# Substitutions in an antibody Fv against a CBS domain-containing protein

The target is a CBS domain-containing protein from Actinomycetota: MGTLADIVNPDFLTVAPEDTLGEVAERMTQKNVGAVVVKDFGRLIGILTERDMLRAMAARVHTSDARVRQFMTADPITAGADTDLEQAAQIMLDNGFRHLPVVDGATVLGVVSLRRVLGGRRRKPANEPVSEMAPGSAPAPEAA

The starting Fv, numbered sequentially along its heavy (H:) and light (L:) chains: VH: QVQLQESGPGLVKPSETLSLTCTVSGFSISGKPWHWVRQAPGKGLEWLGVIDTKYPPLYNTPFTSRLTISVDTSKNQFSLKLSSVTAADTAVYYCARSLGTELDHWGQGTLVTVSS VL: EIVLTQSPDFQSVTPKEKVTITCRASQSVDTYLHWYQQKPDQSPKLLIKHASTLESGIPSRFSGSGSGTDFTLTINSLEAEDAATYYCQQGDDAPLTFGQGTKLEIK

Structure prediction before any mutation:
């Protein structure tokens, strides 16, 4: 029975709303992350995901011109670090998104994925590998 | 062509409120970040705060209790009020716009002197 | 608060020489670092944005480099009109902060 504090990775990627999608996609690939926090003057103003990048590609935008603010989810739902994993999963499922910013007041602690939240709820005995989903599995579409 | 022009009294008495207005022409003020920056005589640049109509204003830490930045979209203006001024608040005050966080357009500045 | 420290504070230079001004941040600002020129009795003027991108209308003798904590403004062949004070500014986090300035004078 854990909380978001137990699974959040503090090594998350932050970008600016005026950064280009191409620049951000490169950084997401290098850091191997599916979502980034969008920060403006120190404030959390959005989240940008791989699904948002896919929508940008479908819209045929030029990734050197298109900006994060044009495709991000503005003012995203967040959760505190003390939120239990069952509640966090319910928030994400009820709102149809797969990435949730974790905060402590105004401070962003990281981003958690629905897969990681669900895996944390059902954690197997400690001595088993946690690589439970094949990379080629077809995940449910993300809302955000 | 974006143009910014500061206006307001050039002389303010100690303990009173410094009040300035920035008039923006050539661009709508809505949905963009607008800044106040000041420079005491012979000194460097000091950021005071920013307003964007989508968010509450954000102030530099020493000014949070004395500074109010507000916007009047009908006049395409934003304003600064700095209460309880002292001689240390004597400076040239600039209004500016940012696109991201770079301040790409500046007003010409207005000197405000705090003196008895 | 992110402190920006410029070096040097002051430099007297001869025209056509190369000038280098450094800016060091107290923590990483990624590439969210901008450079300004301010001549006496004038407003600051944006020169370089995002560490290395030259603002439109700025002469190509100006260039910027760096990321993270260490940044450099270079004037490859100084002109007399470049006598001014130069400021770096970070845009990574509020409060936005400026370096203390570097004053260039012509010998």
């Amino acid at each position: 029975m854990g909380t978001l504090a137990d699974i959040v990775n503090p090594d998350f990627l932050t970008v600016a709303p005026e950064d280009t999608l191409g620049e951000v996609a490169e950084r997401m690939t290098q850091k191997n992350v599916g979502a980034v926090v969008v920060k403006d003057f120190g404030r959390l103003i959005g989240i940008l995901t791989e699904r948002d990048m896919l929508r940008a590609m479908a819209a045929r935008v030029h990734t050197s011109d298109a900006r994060v603010r044009q495709f991000m989810t503005a003012d995203p739902i967040t959760a505190g670090a003390d939120t239990d994993l069952e509640q966090a999963a319910q928030i994400m499922l009820d709102n149809g998104f797969r990435h949730l910013p974790v905060v402590d007041g105004a401070t962003v602690l990281g981003v958690v994925s629905l897969r990681r939240v669900l895996g944390g709820r059902r954690r197997k005995p400690a001595n088993e590998p946690v690589s439970e989903m094949a990379p080629g599995s077809a995940p449910a579409p993300e809302a955000a | 062509q974006v143009q910014l022009q500061e206006s307001g009294p050039g002389l303010v008495k100690p303990s009173e409120t410094l009040s300035l207005t920035c008039t923006v022409s050539g661009f709508s003020i809505s949905g963009k970040p607008w800044h106040w920056v000041r420079q005491a005589p012979g000194k460097g640049l000091e950021w005071l705060g920013v307003i964007d109509t989508k968010y509450p204003p954000l102030y530099n830490t020493p000014f949070t209790s004395r500074l109010t930045i507000s916007v009047d979209t009908s006049k395409n203006q934003f304003s600064l009020k700095l209460s309880s001024v002292t001689a240390a608040d004597t400076a040239v005050y600039y209004c500016a716009r940012s696109l991201g966080t770079e301040l790409d357009h500046w007003g010409q500045g207005t000197l405000v002197t705090v003196s008895s | 608060e992110i402190v920006l420290t410029q070096s040097p504070d002051f430099q007297s230079v001869t025209p056509k020489e190369k000038v280098t001004i450094t800016c060091r941040a107290s923590q990483s600002v990624d590439t969210y670092l901008h450079w300004y020129q301010q001549k006496p009795d004038q407003s600051p003027k944006l020169l370089i944005k995002h560490a290395s991108t030259l603002e439109s209308g700025i002469p190509s003798r100006f260039s910027g480099s760096g990321s993270g904590t260490d940044f450099t403004l270079t004037i490859n062949s100084l002109e007399a009109e470049d006598a001014a004070t130069y400021y770096c500014q970070q845009g990574d986090d509020a409060p936005l902060t400026f370096g203390q300035g570097t004053k260039l004078e012509i010998k």

All structures here are models, and every statement about binding is a prediction drawn from them, not a measurement.

## 1. H:P56G

Replacing H:Pro56 in CDR-H2 with glycine gives a poorer predicted binder than the starting design. The proline's backbone hydrogen-bonds to target Arg43. Glycine keeps that bond, and the H:Tyr55 backbone gains one to the same arginine, so the contacts don't explain the loss. One possibility is that proline's ring holds the loop in a useful shape that flexible glycine cannot maintain.

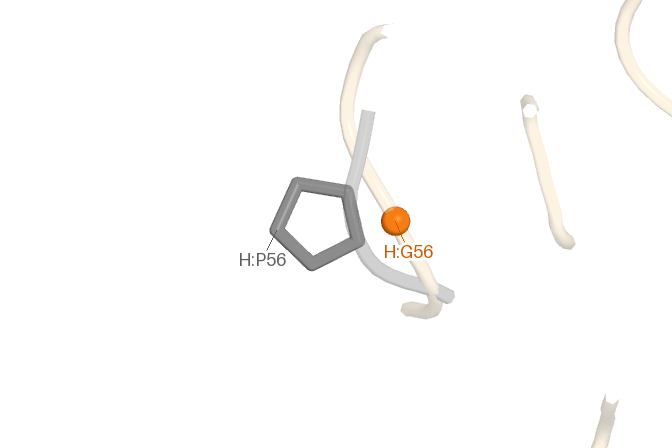
H:P56G, with the old residue gray and the new one orange; target residues are blue in close-ups, but none is near enough to appear here. These views use one predicted model apiece and draw its polar contacts as dashes; a bond that most other predictions lack is treated as absent in the text.

## 2. H:Y55I

With isoleucine in place of H:Tyr55, predicted binding is sharply reduced. This CDR-H2 tyrosine lies against Arg43 and Ile45 on a target strand, whereas isoleucine only grazes Arg43. A new contact between L:Tyr32 and target Val15 does not compensate. Hydrophobicity alone seems insufficient: a short, branched side chain probably lacks the reach and flat face of the ring.

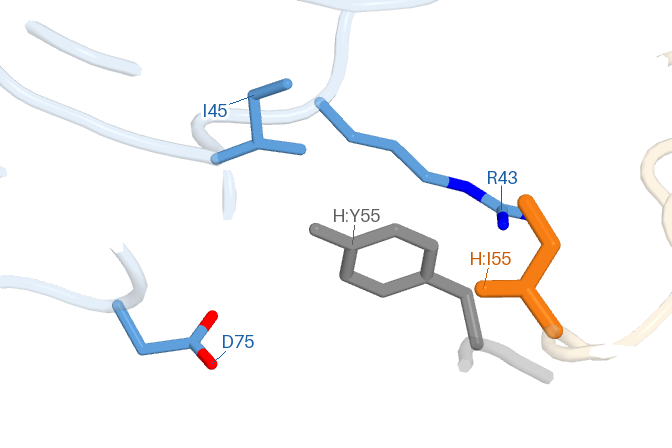
H:Y55I beside target Arg43, Ile45 and Asp75.

## 3. H:L58P

Proline at H:Leu58, also in CDR-H2, ranks worse than the baseline. Leucine rests against target Phe41, while proline makes no lasting contact. H:Tyr55 also loses its packing with target Arg43, as does L:Ala94 with target Phe41. Because proline restricts the backbone and has no amide hydrogen, it may distort the surrounding site.

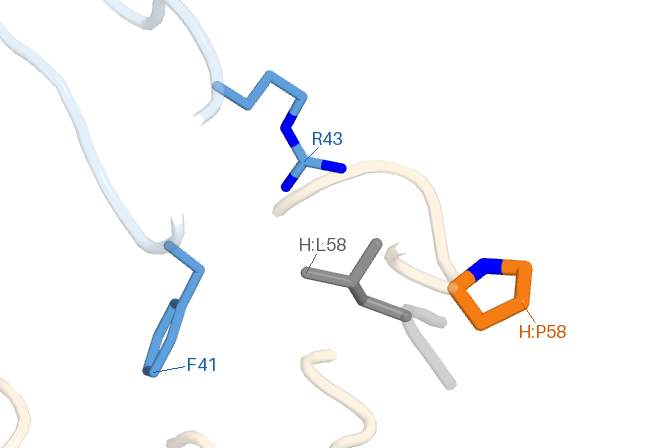
H:L58P with target Phe41 and Arg43.

## 4. H:Y55G + H:P57T + L:A94D

This combination of CDR-H2 and CDR-L3 substitutions badly underperforms in silico. In the baseline, H:Tyr55 covers target Arg43 and Ile45, L:Ala94 meets target Phe41, and H:Pro57 has no consistent partner. The variant cannot be placed reliably on the target, so its contacts are unknown. Removing the ring or putting a charge beside Phe41 could each hurt, but this design cannot assign the blame.

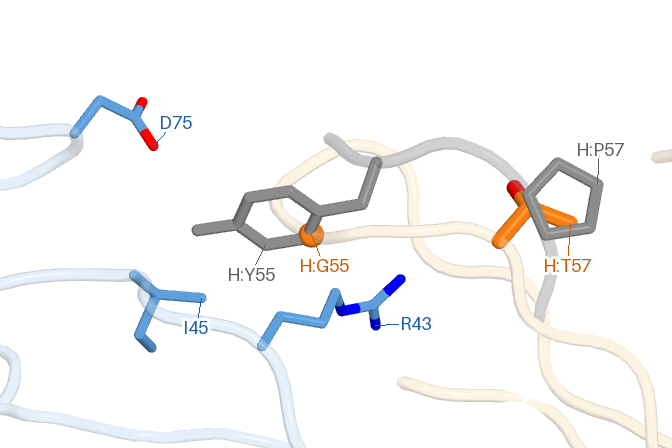
H:Y55G + H:P57T laid onto the earlier design's pose, with target Arg43, Ile45 and Asp75.

## 5. H:L58F

Changing H:Leu58 to phenylalanine is computed to be unfavorable, so the starting design remains the baseline. An aromatic ring might be expected to stack with target Phe41, yet it only skims Phe41 and Arg43, giving up leucine's closer packing. The larger, flatter side chain probably fits this spot less well.

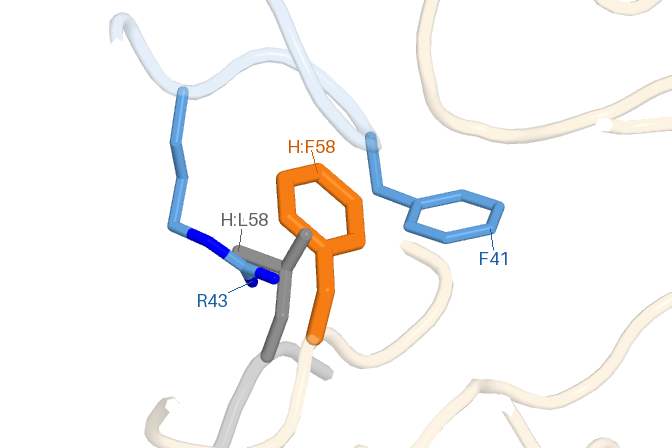
H:L58F near target Phe41 and Arg43.

## 6. H:T101N

Asparagine at H:Thr101 in CDR-H3 improves predicted binding, and this design becomes the baseline. Threonine sits against target Phe41, while asparagine lightly brushes both Phe41 and Ala16. The substitution trades a branched hydroxyl side chain for a small amide, but no new hydrogen bond appears, and the contacts offer no clear reason for the gain.

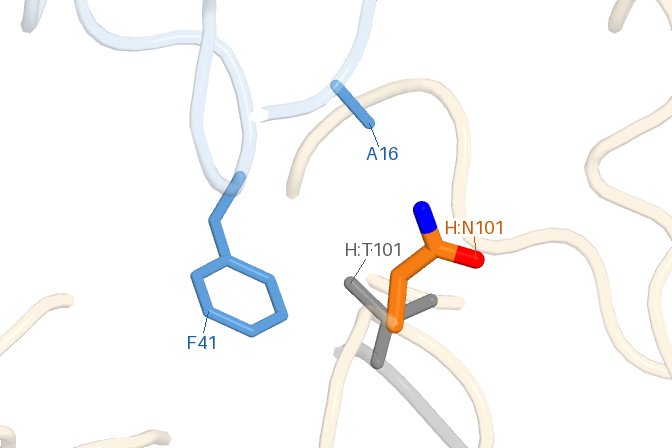
H:T101N with target Ala16 and Phe41.

## 7. H:L58K

Lysine at H:Leu58 makes a poorer predicted binder and is dropped. In the current baseline, leucine nestles against target Phe41 and Arg43. Lysine makes only glancing contact with these and Gly42, although L:Tyr32 gains a hydrogen bond to target Arg27. A positive charge near Arg43 may be unhelpful, but weakened packing is the likelier explanation, since proline, phenylalanine and lysine all share it.

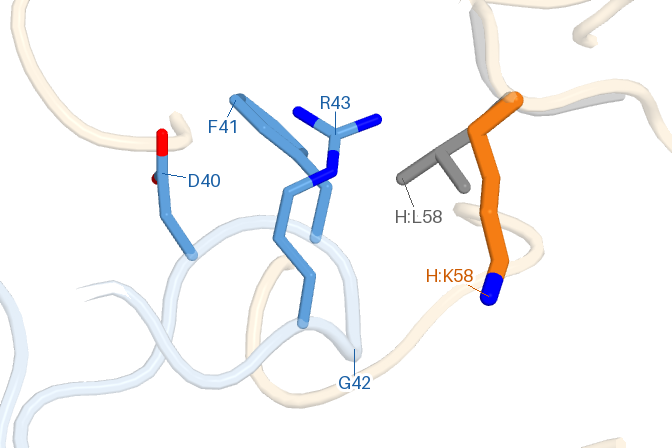
H:L58K alongside target Asp40, Phe41, Gly42 and Arg43.

## 8. H:L99K

Predicted binding is essentially unchanged when H:Leu99 in CDR-H3 becomes lysine, and the baseline keeps leucine. The leucine only just reaches target Glu18. Lysine forms no salt bridge with that glutamate and ends up near the similarly charged target Arg67. Neither the faint contact nor the possible repulsion seems to matter much.

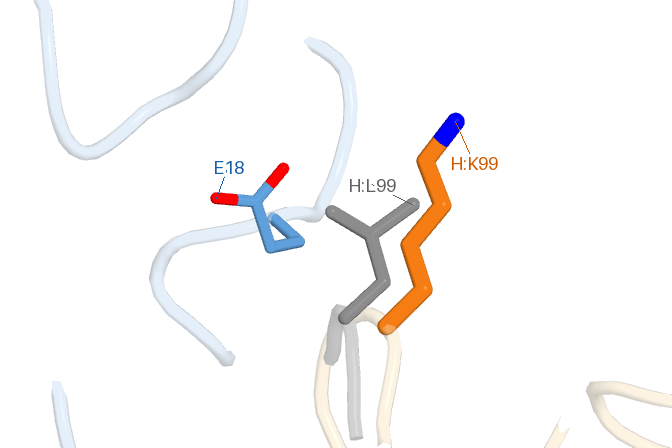
H:L99K with target Glu18.

## 9. L:D30F

Swapping L:Asp30 in CDR-L1 for phenylalanine ranks about the same and is not carried forward. A salt bridge to target Arg27 gives way to a slight touch of the same residue. The bridge may contribute little overall, as often happens when charged groups could interact with water instead.

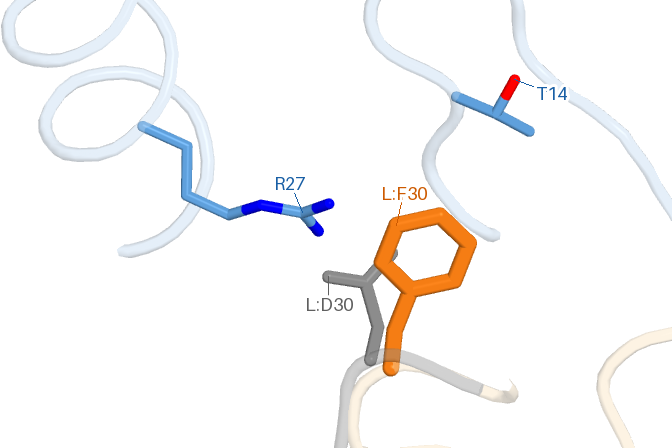
L:D30F near target Thr14 and Arg27.

## 10. L:T31K

Lysine at the neighboring L:Thr31 outperforms the baseline in silico and is kept alongside H:T101N. Threonine has no stable contact with the target, whereas lysine forms salt bridges with target Asp19 and Glu23. Its length and positive charge plausibly let CDR-L1 use an acidic patch that threonine cannot reach.

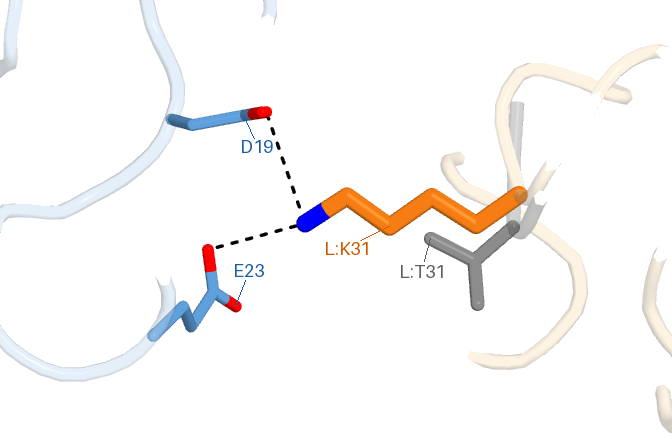
L:T31K with target Asp19 and Glu23.

## 11. H:G31S + H:L99G + L:D93Q

Together these substitutions give a better predicted binder, and all enter the baseline. Their own contacts hardly change. H:Ser31 in CDR-H1, like the glycine before it, has no regular partner. H:Gly99 still grazes target Glu18, and L:Gln93 in CDR-L3 still skims target Phe41 and Gly42.

The differences appear elsewhere. H:Tyr55 gains a hydrogen bond to target Asp75, and L:Asp92 forms a backbone-to-backbone hydrogen bond with target Gly42, while L:Ala94 loses its packing against target Phe41. The loops may be settling slightly differently, but no single substitution can take the credit.

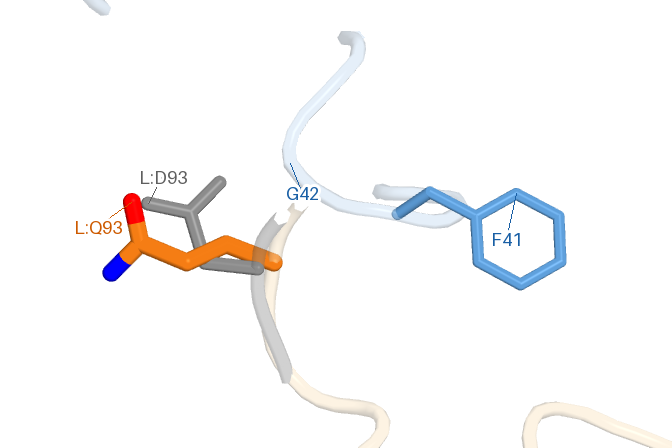
L:D93Q beside target Phe41 and Gly42.

## 12. H:Y55G

On its own, glycine at H:Tyr55 reduces predicted binding, so tyrosine stays. Packing against target Arg43 and Ile45 disappears, along with the hydrogen bond to target Asp75. Together with the isoleucine result, this suggests that the tyrosine side chain is an anchor. The drop is less severe than in designs 2 and 4, though the different baseline prevents a clean comparison.

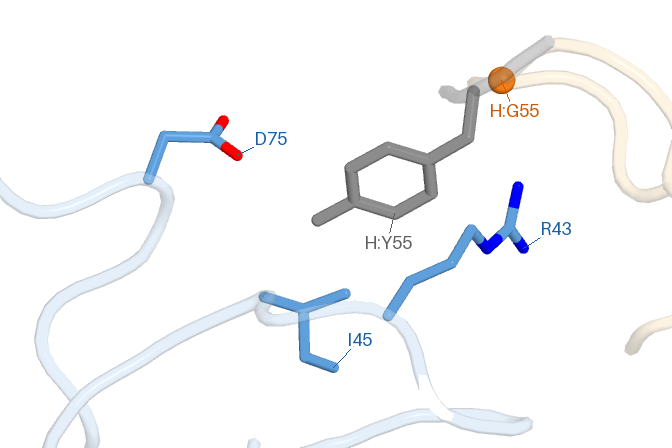
H:Y55G with target Arg43, Ile45 and Asp75.

## 13. H:N101H

Histidine at H:Asn101 ranks far worse, and asparagine is retained. In this baseline, asparagine lies against target Phe41. Histidine keeps that contact, adds packing with target Ala16 and hydrogen-bonds to target Asp40, but H:Tyr55 loses its bond to target Asp75. The bulkier ring may shift the Fv out of its preferred position, although the contacts alone don't account for so large a loss. Extra local contacts need not improve the interface as a whole.

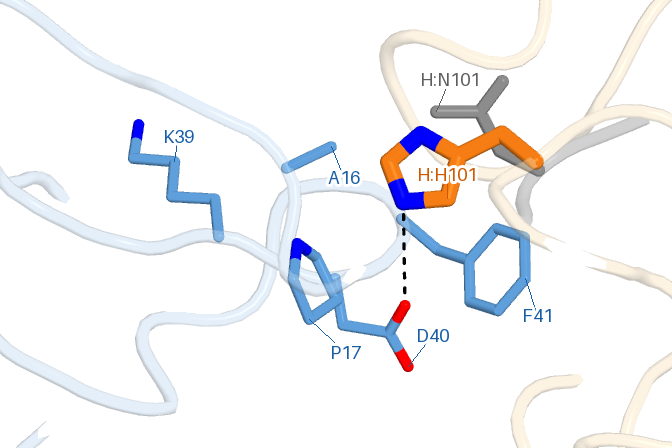
H:N101H among target Ala16, Pro17, Lys39, Asp40 and Phe41.

## 14. L:K31T

Returning L:Lys31 to threonine is computed to be roughly neutral, and the baseline keeps lysine. The salt bridges to target Asp19 and Glu23 vanish, yet the gain from design 10 is not reversed. The substitutions from design 11 may have made these bridges less important, so their value appears to depend on the rest of the sequence.

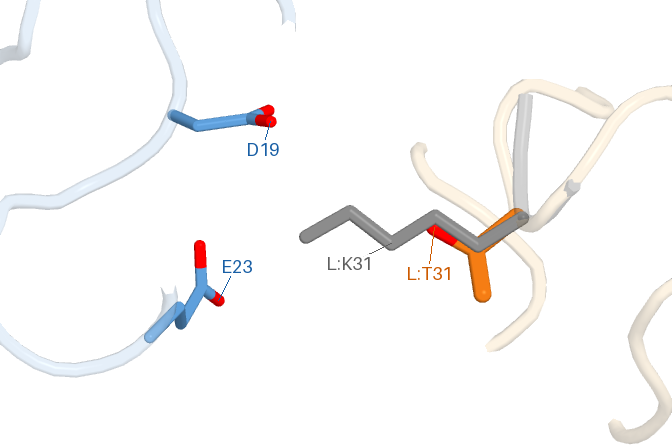
L:K31T with target Asp19 and Glu23.

## The best design and what the predictions favor

Design 11 is the best overall and ranks far better than the start, carrying H:G31S + H:L99G + H:T101N + L:T31K + L:D93Q. Its interface is modeled with confidence.

Its sequence: VH: QVQLQESGPGLVKPSETLSLTCTVSGFSISSKPWHWVRQAPGKGLEWLGVIDTKYPPLYNTPFTSRLTISVDTSKNQFSLKLSSVTAADTAVYYCARSGGNELDHWGQGTLVTVSS VL: EIVLTQSPDFQSVTPKEKVTITCRASQSVDKYLHWYQQKPDQSPKLLIKHASTLESGIPSRFSGSGSGTDFTLTINSLEAEDAATYYCQQGDQAPLTFGQGTKLEIK

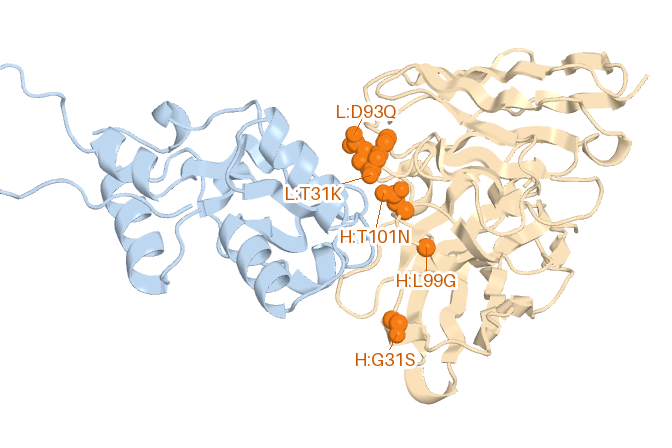
The whole final complex, with the target pale blue, the binder pale orange and side chains that differ from the start as orange spheres.

The predictions favor a binder that surrounds target Phe41. H:Pro33, H:His35, H:Val50, H:Asn101 and L:Leu96 pack around it, while L:Ala94 and L:Asp92 make backbone hydrogen bonds with target Phe41 and Gly42, respectively. On another part of the target, L:Tyr32 packs against and hydrogen-bonds to Ala16 and Asp19. Most of these binder positions are never varied, so their importance is inferred from the structure.

The clearest tested preferences are in the heavy chain. Predicted binding favors the aromatic H:Tyr55 across target Arg43 and Ile45, within hydrogen-bonding reach of Asp75, with the rigid H:Pro56 beside it. It also favors the aliphatic H:Leu58, which finally rests against target Arg43, and the compact, polar H:Asn101.

Charge pairing looks secondary. L:Lys31 helps in one background and is dispensable in another, and L:Asp30 can give up its salt bridge with little predicted effect. The changes to avoid, according to the models, are removing the ring of H:Tyr55, loosening H:Pro56 to glycine, replacing H:Leu58 with proline, phenylalanine or lysine, and enlarging H:Asn101 to histidine.